# Side-chain swaps in an antibody against coiled-coil domain-containing protein 25

The starting design is an antibody Fv with no reliably predicted position on its target, coiled-coil domain-containing protein 25 from Caenorhabditis. All structures here are computed, and every outcome rests on those modelled interfaces, with nothing measured.

Target: MVFGFISSTVTPPALIFMGEHQVENEKLFKCGDPGDVWFHVDKVSSAHVYLQLPSGITIDTIPEELLEECCQLVKKNSIQGVKMEKVEVNYTLKENLKKVKGMQTGEIGFYDKNIIKSRSVLKKNTKKVLQQLEGTQWKT

Starting design: VH: QVQLVQSGAEVKKPGASVKVSCKAFGYTKTFSAIHWVRQAPGQGLEWVGWINLYDGSTRYAQKFQGRVTMTRDTSISTAYMELSRLRSDDTAVYYCARESDIRRKRPESWGQGTMVTVSS VL: DIQMTQSPSSVSASVGDRVTIACQASQYIYYRLNWYQQRPGKAPQLLIYAASTLYSGVPSRFSGSGSGTDFTLTINSLQPEDFATYYCQQYEYEPFTFGGGTKLEIK

Backbone model:
Amino acid sequence: MVFGFISSTVTPPALIFMGEHQVENEKLFKCGDPGDVWFHVDKVSSAHVYLQLPSGITIDTIPEELLEECCQLVKKNSIQGVKMEKVEVNYTLKENLKKVKGMQTGEIGFYDKNIIKSRSVLKKNTKKVLQQLEGTQWKT
Amino acid sequence: QVQLVQSGAEVKKPGASVKVSCKAFGYTKTFSAIHWVRQAPGQGLEWVGWINLYDGSTRYAQKFQGRVTMTRDTSISTAYMELSRLRSDDTAVYYCARESDIRRKRPESWGQGTMVTVSS
Amino acid sequence: DIQMTQSPSSVSASVGDRVTIACQASQYIYYRLNWYQQRPGKAPQLLIYAASTLYSGVPSRFSGSGSGTDFTLTINSLQPEDFATYYCQQYEYEPFTFGGGTKLEIK
Repeated sequence: MVFGFISSTVTPPALIFMGEHQVENEKLFKCGDPGDVWFHVDKVSSAHVYLQLPSGITIDTIPEELLEECCQLVKKNSIQGVKMEKVEVNYTLKENLKKVKGMQTGEIGFYDKNIIKSRSVLKKNTKKVLQQLEGTQWKT
Repeated sequence: QVQLVQSGAEVKKPGASVKVSCKAFGYTKTFSAIHWVRQAPGQGLEWVGWINLYDGSTRYAQKFQGRVTMTRDTSISTAYMELSRLRSDDTAVYYCARESDIRRKRPESWGQGTMVTVSS
Repeated sequence: DIQMTQSPSSVSASVGDRVTIACQASQYIYYRLNWYQQRPGKAPQLLIYAASTLYSGVPSRFSGSGSGTDFTLTINSLQPEDFATYYCQQYEYEPFTFGGGTKLEIK
């Protein structure tokens, strides 16, 4: 299933989507817009999270609370990452994601690794940050 | 797929109001939105506004501000558009359209349309 | 409001032809443009979103291109079922305005 979330940290509220499994992650990749922002925990398996940017906001101007929500969401939805005190979360525009022939389902590459952004994310903040966001969850 | 069924055609006099319904059937999400779009006879498409089905919040094109009200009843999967102080140039087919499951602003399911005729 | 200008307003073509329809936004809208097909007496149907991405089930003879302010819908190898009116719509800023439409008539 693809899960949807509504963030009230911005007005109008932002939409966030997460794939449950590798097949759903691939569906989100195929259906997404070039300017959606992809989030994934560095170095370990995690869900793929896509943020649909509000009008007038770029990947460089995402409000801190919204950015933290997206990053905490991928950390919580990583089998290994959820247990770690700290992870790095990578994020980049969907247009920077590369699928080539021969990749496994759910596998993703990058056109330019140098423009991938990163954020340090702490376990101790997860519950507080996600309390409201998770209450908005629906299945698509 | 979600199917949208709209209420039947309406004939109104100038100054009256009309309320069009749009009922969703099949798999439906309360965290989606309904757009309302109209089309005068022989004319193009005109965006009227949208309603967020999660919280009921609305945004209207400036042209309709003060005359249109969009509501929803999530218990029966139905959205409504009410247009007041009708004029002859409000004669149009009114469509509802529901957003994509996984992407906002991608109206992929459309109702059949409701003809509203405003005449003396 | 962002004005969307479509051209031509109508076009007549034969089965098998290549048809190009233009859409221009009065402001920069990045890639946030939809294309719709509307057959006579029917509701519009989504063809293309994000300027260039085919909606599920749309034949590959349809393609979209452009970004910023200038966008194009192309129909390759025109089929009899393609006679319809085509609309672009921007979704960057409210109100989410439509182009005036292009009526495609099959000779």

Binder residues carry H: for the heavy chain or L: for the light chain, and target residues have no prefix. Numbering is sequential along each chain, without an antibody scheme. Each mutant is made from the template, the best design so far.

## L:Ala50His

Q: How does L:Ala50His, in CDR-L2, compare with the template?

A: It probably underperforms the template. A methyl group gives way to a larger, polar ring, but neither version docks convincingly, so contacts cannot explain the drop.

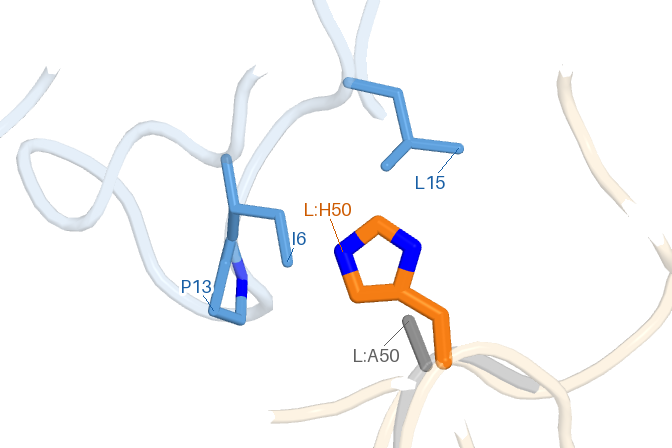
L:Ala50His, with the old binder laid onto the new pose, shows the old side chain in gray, the new in orange and target Ile6, Pro13 and Leu15 in blue. The close-ups each come from a single predicted structure, whose polar contacts are dashed; the text goes by what most predictions agree on, which may be fewer bonds.

## L:Glu92Gln

Q: Would ordering L:Glu92Gln give me a better binder?

A: No, a worse one is predicted. This CDR-L3 swap removes a negative charge while keeping the shape. The placement remains uncertain, leaving the cause open.

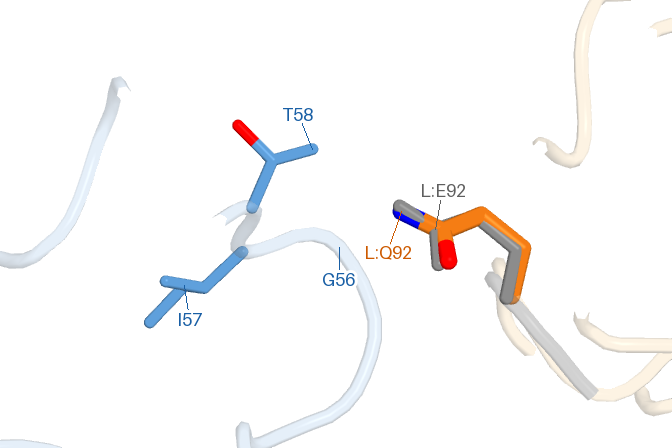
L:Glu92Gln appears with target Gly56, Ile57 and Thr58, the old binder laid onto the new pose.

## H:Asn52Phe

Q: Will H:Asn52Phe let the binder engage the target more strongly?

A: Yes, stronger binding is predicted, and this mutant becomes the template. The binder now takes a credible position, with the new CDR-H2 ring against target Ile6 on a strand and Pro12 and Pro13 in a loop. This nonpolar patch plausibly suits phenylalanine better than a small polar amide.

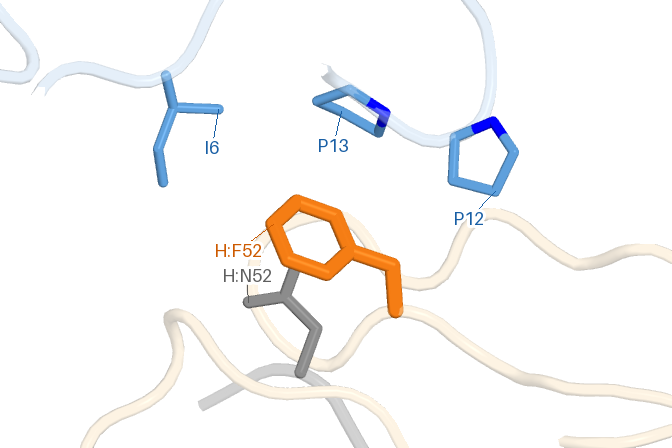
H:Asn52Phe is shown with target Ile6, Pro12 and Pro13.

## L:Glu94Gln

Q: How does L:Glu94Gln fare against the template?

A: It probably falls far short. The CDR-L3 glutamate only grazes target Ser55, yet with glutamine the binder has no dependable placement. The charge may matter, but so light a contact does not explain the loss.

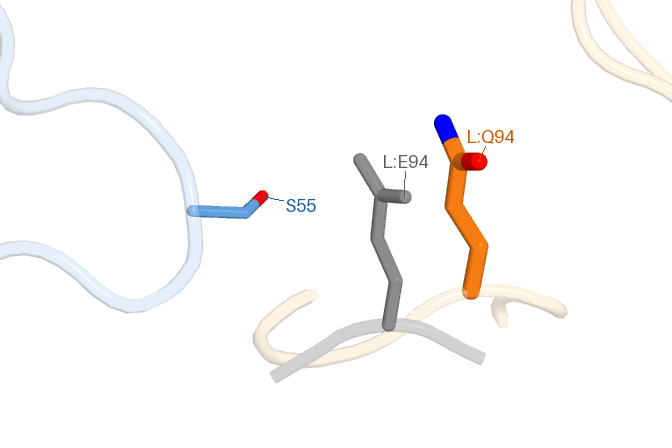
L:Glu94Gln is shown with target Ser55.

## L:Tyr30Leu

Q: Would choosing L:Tyr30Leu give me a better binder?

A: No, an equivalent one is expected, so tyrosine stays. In CDR-L1 it just brushes target Thr58, while leucine finds no consistent partner. Elsewhere, H:Ile102 gains contact with Thr140. The ring appears dispensable.

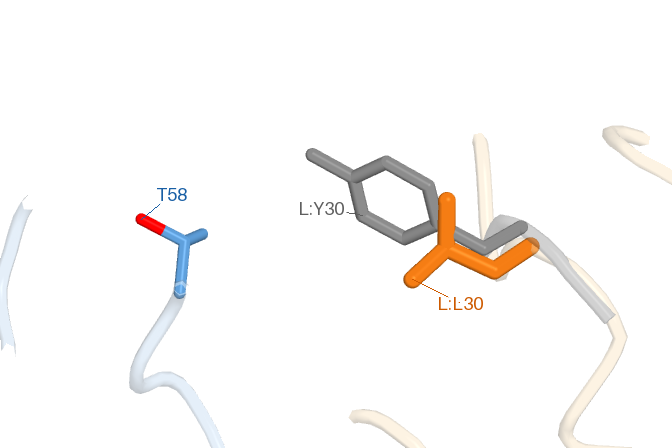
L:Tyr30Leu is shown with target Thr58.

## H:Arg103Asn

Q: Will H:Arg103Asn strengthen the hold on the target?

A: No, the predicted hold is weaker. This CDR-H3 arginine lies against target Asp33 and Gln52 and forms salt bridges with Asp33 and Asp36. With asparagine, the docking becomes uncertain. A short, neutral side chain presumably lacks the reach and charge to pair with this acidic loop.

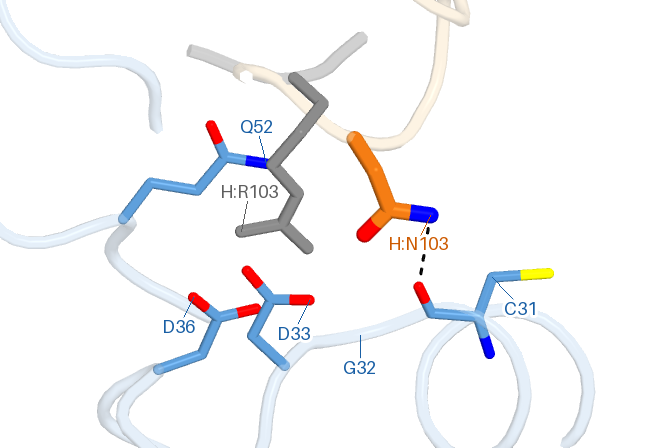
H:Arg103Asn is shown with target Cys31, Gly32, Asp33, Asp36 and Gln52.

## H:Ser57Arg

Q: How does H:Ser57Arg affect this binder?

A: It probably underperforms the template. The CDR-H2 serine skims target Thr11, Pro12 and Pro13, whereas arginine rests on Ser8 and Pro13 and hydrogen-bonds to the Val10 backbone. H:Ile102 gains contact with Cys31 and Thr140, and H:Arg106 bonds to the Cys31 backbone, but H:Asp55 loses Pro13. Fitting in the long side chain may cost more than it returns, though the contacts alone do not settle this.

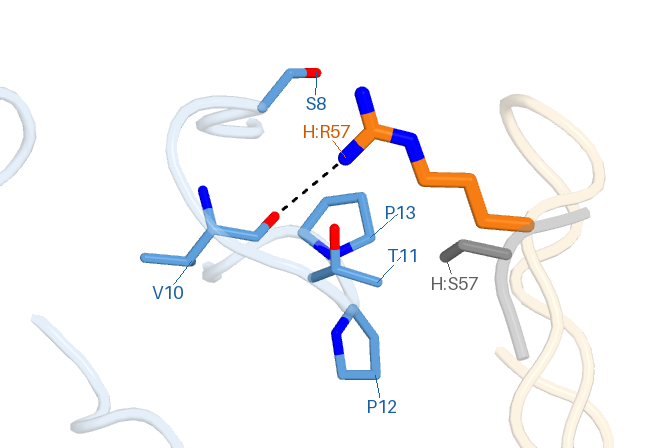
H:Ser57Arg is shown with target Ser8, Val10, Thr11, Pro12 and Pro13.

## H:Tyr54Phe

Q: Would ordering H:Tyr54Phe improve on what I have?

A: No, the two are predicted to be about equal, and the template is unchanged. Either ring in this CDR-H2 position leans on target Ile6, suggesting that the hydroxyl adds little.

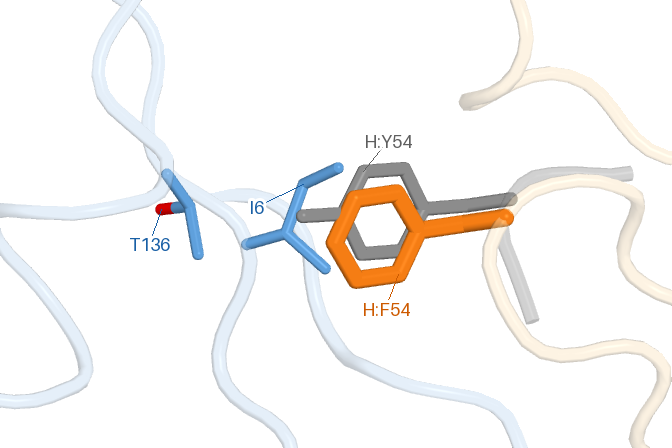
H:Tyr54Phe is shown with target Ile6 and Thr136.

## L:Tyr93Thr

Q: Will L:Tyr93Thr make the binder engage more strongly?

A: No, about as strongly in the prediction, so the swap is not kept. The CDR-L3 tyrosine covers target Gly56, while threonine makes no lasting contact. H:Trp50 loses Pro12 and H:Asp55 loses Pro13, but H:Ile102 gains Thr140, and the L:Glu92 backbone shifts its hydrogen bond from the Gly56 backbone to Ser55. These changes may roughly cancel.

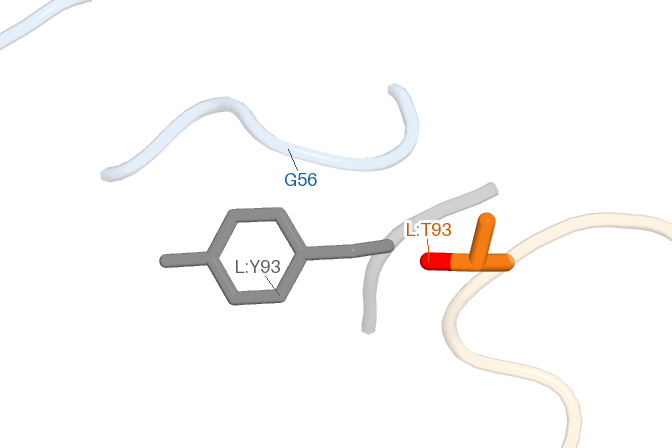
L:Tyr93Thr is shown with target Gly56.

## H:Arg104Tyr

Q: How does H:Arg104Tyr compare with the template?

A: It probably performs far worse. This CDR-H3 arginine hydrogen-bonds to the backbone of target Pro13, lies along Leu15 and bonds to Gln52 through its own backbone. Tyrosine leaves the binder without a convincing fit. A rigid ring likely cannot copy a flexible stalk tipped with hydrogen-bond donors.

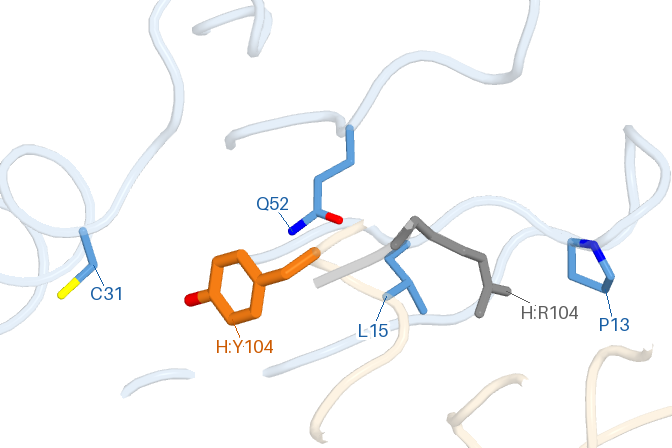
H:Arg104Tyr, laid onto the earlier design's pose, appears with target Pro13, Leu15, Cys31 and Gln52.

## L:Tyr31Met

Q: Would L:Tyr31Met give me a better binder?

A: No, a worse one is expected. The CDR-L1 tyrosine spreads over target Asp33, Pro34 and Gly35 and hydrogen-bonds to the Gly35 backbone. Methionine keeps only Pro34, although H:Ile102 gains Thr140. This loop seems to favor a broad ring with a polar tip.

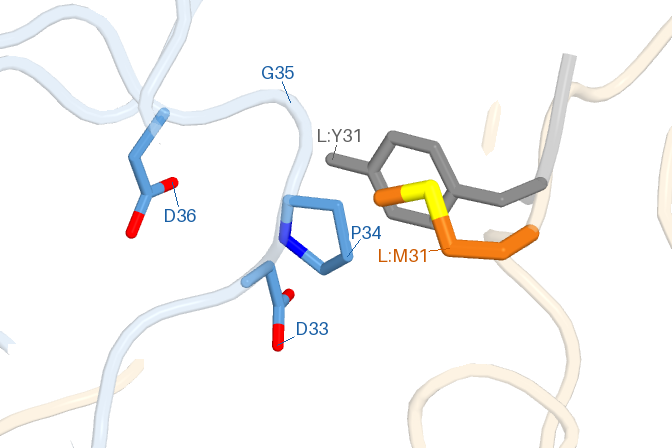
L:Tyr31Met is shown with target Asp33, Pro34, Gly35 and Asp36.

## H:Ile102Pro

Q: Will H:Ile102Pro let the binder hold on more tightly?

A: No, its predicted hold is much weaker. The isoleucine sits against target Phe17 on a strand, and its backbone hydrogen-bonds to Gln52. With proline, no trustworthy arrangement emerges. Proline restricts the backbone and has no amide hydrogen, so it may disturb both the shape and the bonding of CDR-H3.

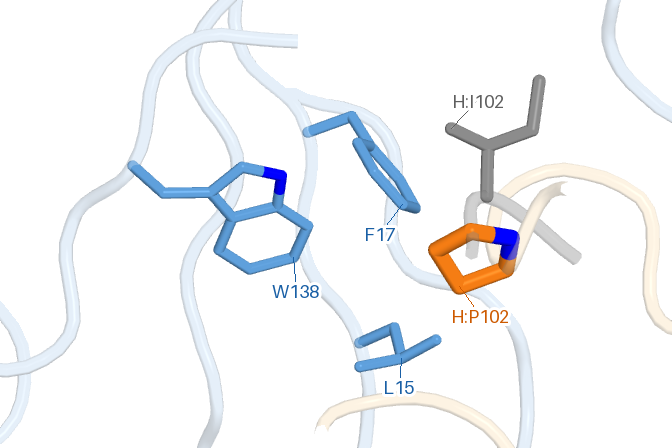
H:Ile102Pro is shown with target Leu15, Phe17 and Trp138.

## H:Tyr54Leu

Q: How does H:Tyr54Leu fare against the template?

A: It probably does worse. Tyrosine rests on target Ile6, which leucine scarcely reaches. Nearby, H:Phe52 and H:Asp55 lose Pro13 and H:Arg59 loses Pro12. New contacts from H:Lys29 to Trp138, H:Ile102 to Thr140 and H:Arg106 to the Cys31 backbone apparently do not compensate. Since phenylalanine is tolerated here, an aromatic ring seems to matter beyond simple hydrophobicity.

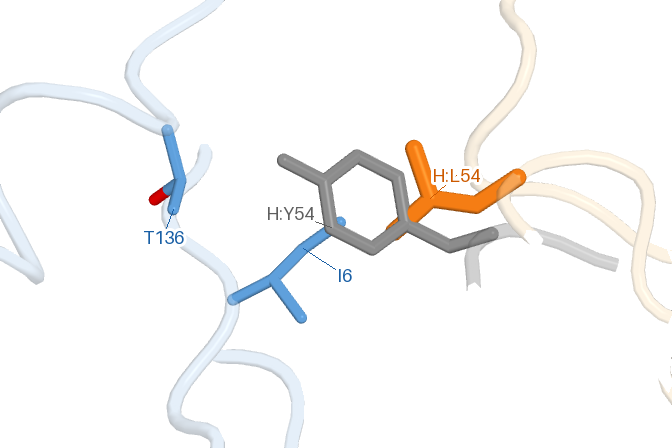
H:Tyr54Leu is shown with target Ile6 and Thr136.

## H:Phe31Val

Q: Would ordering H:Phe31Val give me a better binder?

A: Yes, a better one is predicted, and it becomes the template. In CDR-H1, valine meets target Ile6 and Trp138 just as phenylalanine does, and H:Ile102 gains Thr140. That extra contact also appears in equivalent and worse mutants, so it cannot be the whole explanation. The compact side chain may simply fit this nonpolar spot more easily.

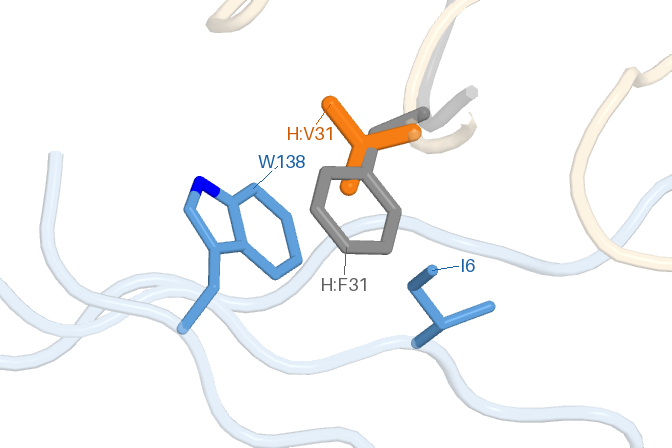
H:Phe31Val is shown with target Ile6 and Trp138.

## L:Arg32Thr

Q: Will L:Arg32Thr let the binder engage more strongly?

A: Yes, more strongly as modelled, and the swap joins the template. The CDR-L1 arginine only brushes target Gly35 and Leu53. Threonine has no regular target partner, and H:Lys105 loses its hydrogen bond to Ser55. The contacts do not explain the gain, though removing a bulky, unpaired charge from the interface edge could help.

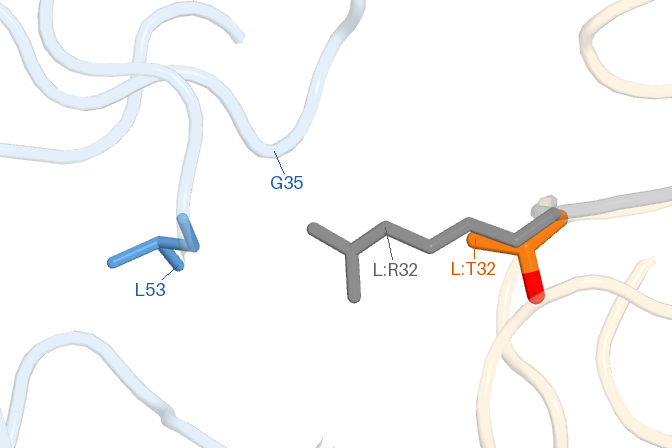
L:Arg32Thr is shown with target Gly35 and Leu53.

## H:Arg103Pro

Q: How does H:Arg103Pro compare with the template?

A: It probably underperforms by a wide margin. Arginine's salt bridges to target Asp33 and Asp36 vanish, and proline instead meets Leu15 and Phe17, with a backbone hydrogen bond to Gln52. H:Arg104 picks up Asp36 and the Cys31 backbone, while H:Trp50 and H:Arg59 lose Pro12 and H:Asp55 loses Pro13. As with asparagine, the missing charge is a likely cause, and proline may also reshape CDR-H3.

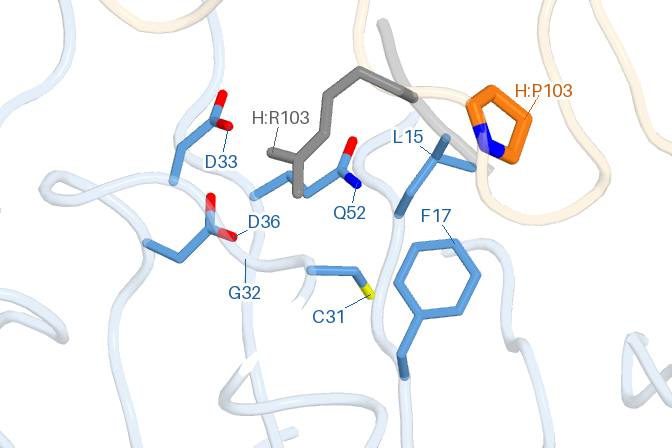
H:Arg103Pro is shown with target Leu15, Phe17, Cys31, Gly32, Asp33, Asp36 and Gln52.

## H:Phe31Val, H:Asn52Phe and L:Arg32Thr together

The best design of the series carries these three swaps. It ranks far above the start, and its interface is predicted with moderate confidence.

Final design: VH: QVQLVQSGAEVKKPGASVKVSCKAFGYTKTVSAIHWVRQAPGQGLEWVGWIFLYDGSTRYAQKFQGRVTMTRDTSISTAYMELSRLRSDDTAVYYCARESDIRRKRPESWGQGTMVTVSS VL: DIQMTQSPSSVSASVGDRVTIACQASQYIYYTLNWYQQRPGKAPQLLIYAASTLYSGVPSRFSGSGSGTDFTLTINSLQPEDFATYYCQQYEYEPFTFGGGTKLEIK

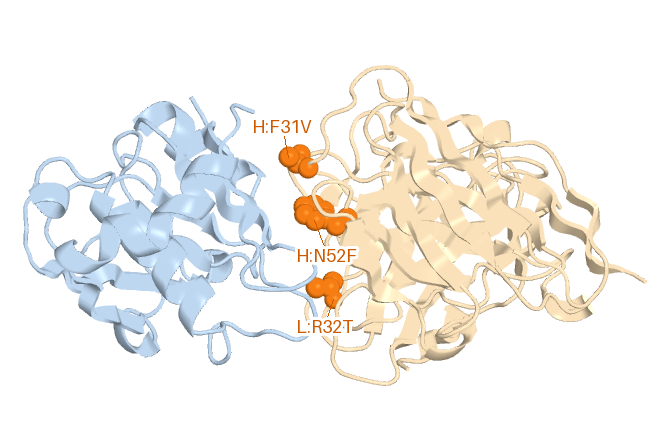
The whole final complex shows the target in pale blue, the binder in pale orange and the side chains that differ from the start as orange spheres.

## What this target wants

The predictions favor nonpolar cover for target Ile6, Pro12, Pro13 and Trp138. That means phenylalanine at H:52, an aromatic ring at H:54 and a compact valine at H:31. H:Trp50, H:Asp55 and H:Arg59 line the prolines, while H:Lys29 meets Trp138 and the Lys139 backbone.

In CDR-H3, they favor isoleucine at H:102 against Phe17, arginine at H:103 for Asp33 and Asp36, and arginine at H:104 for Leu15 and the Pro13 backbone. H:Arg106 adds a salt bridge to Asp33. On the light chain, they favor tyrosine at L:31 over the Asp33 to Gly35 loop, with threonine preferred to arginine beside it at L:32.

The predictions argue against proline at H:102 or H:103, asparagine at H:103, tyrosine at H:104, leucine at H:54, arginine at H:57 and methionine at L:31. They also disfavor glutamine at L:94 and, in the starting design, glutamine at L:92 or histidine at L:50, for reasons the contacts do not reveal.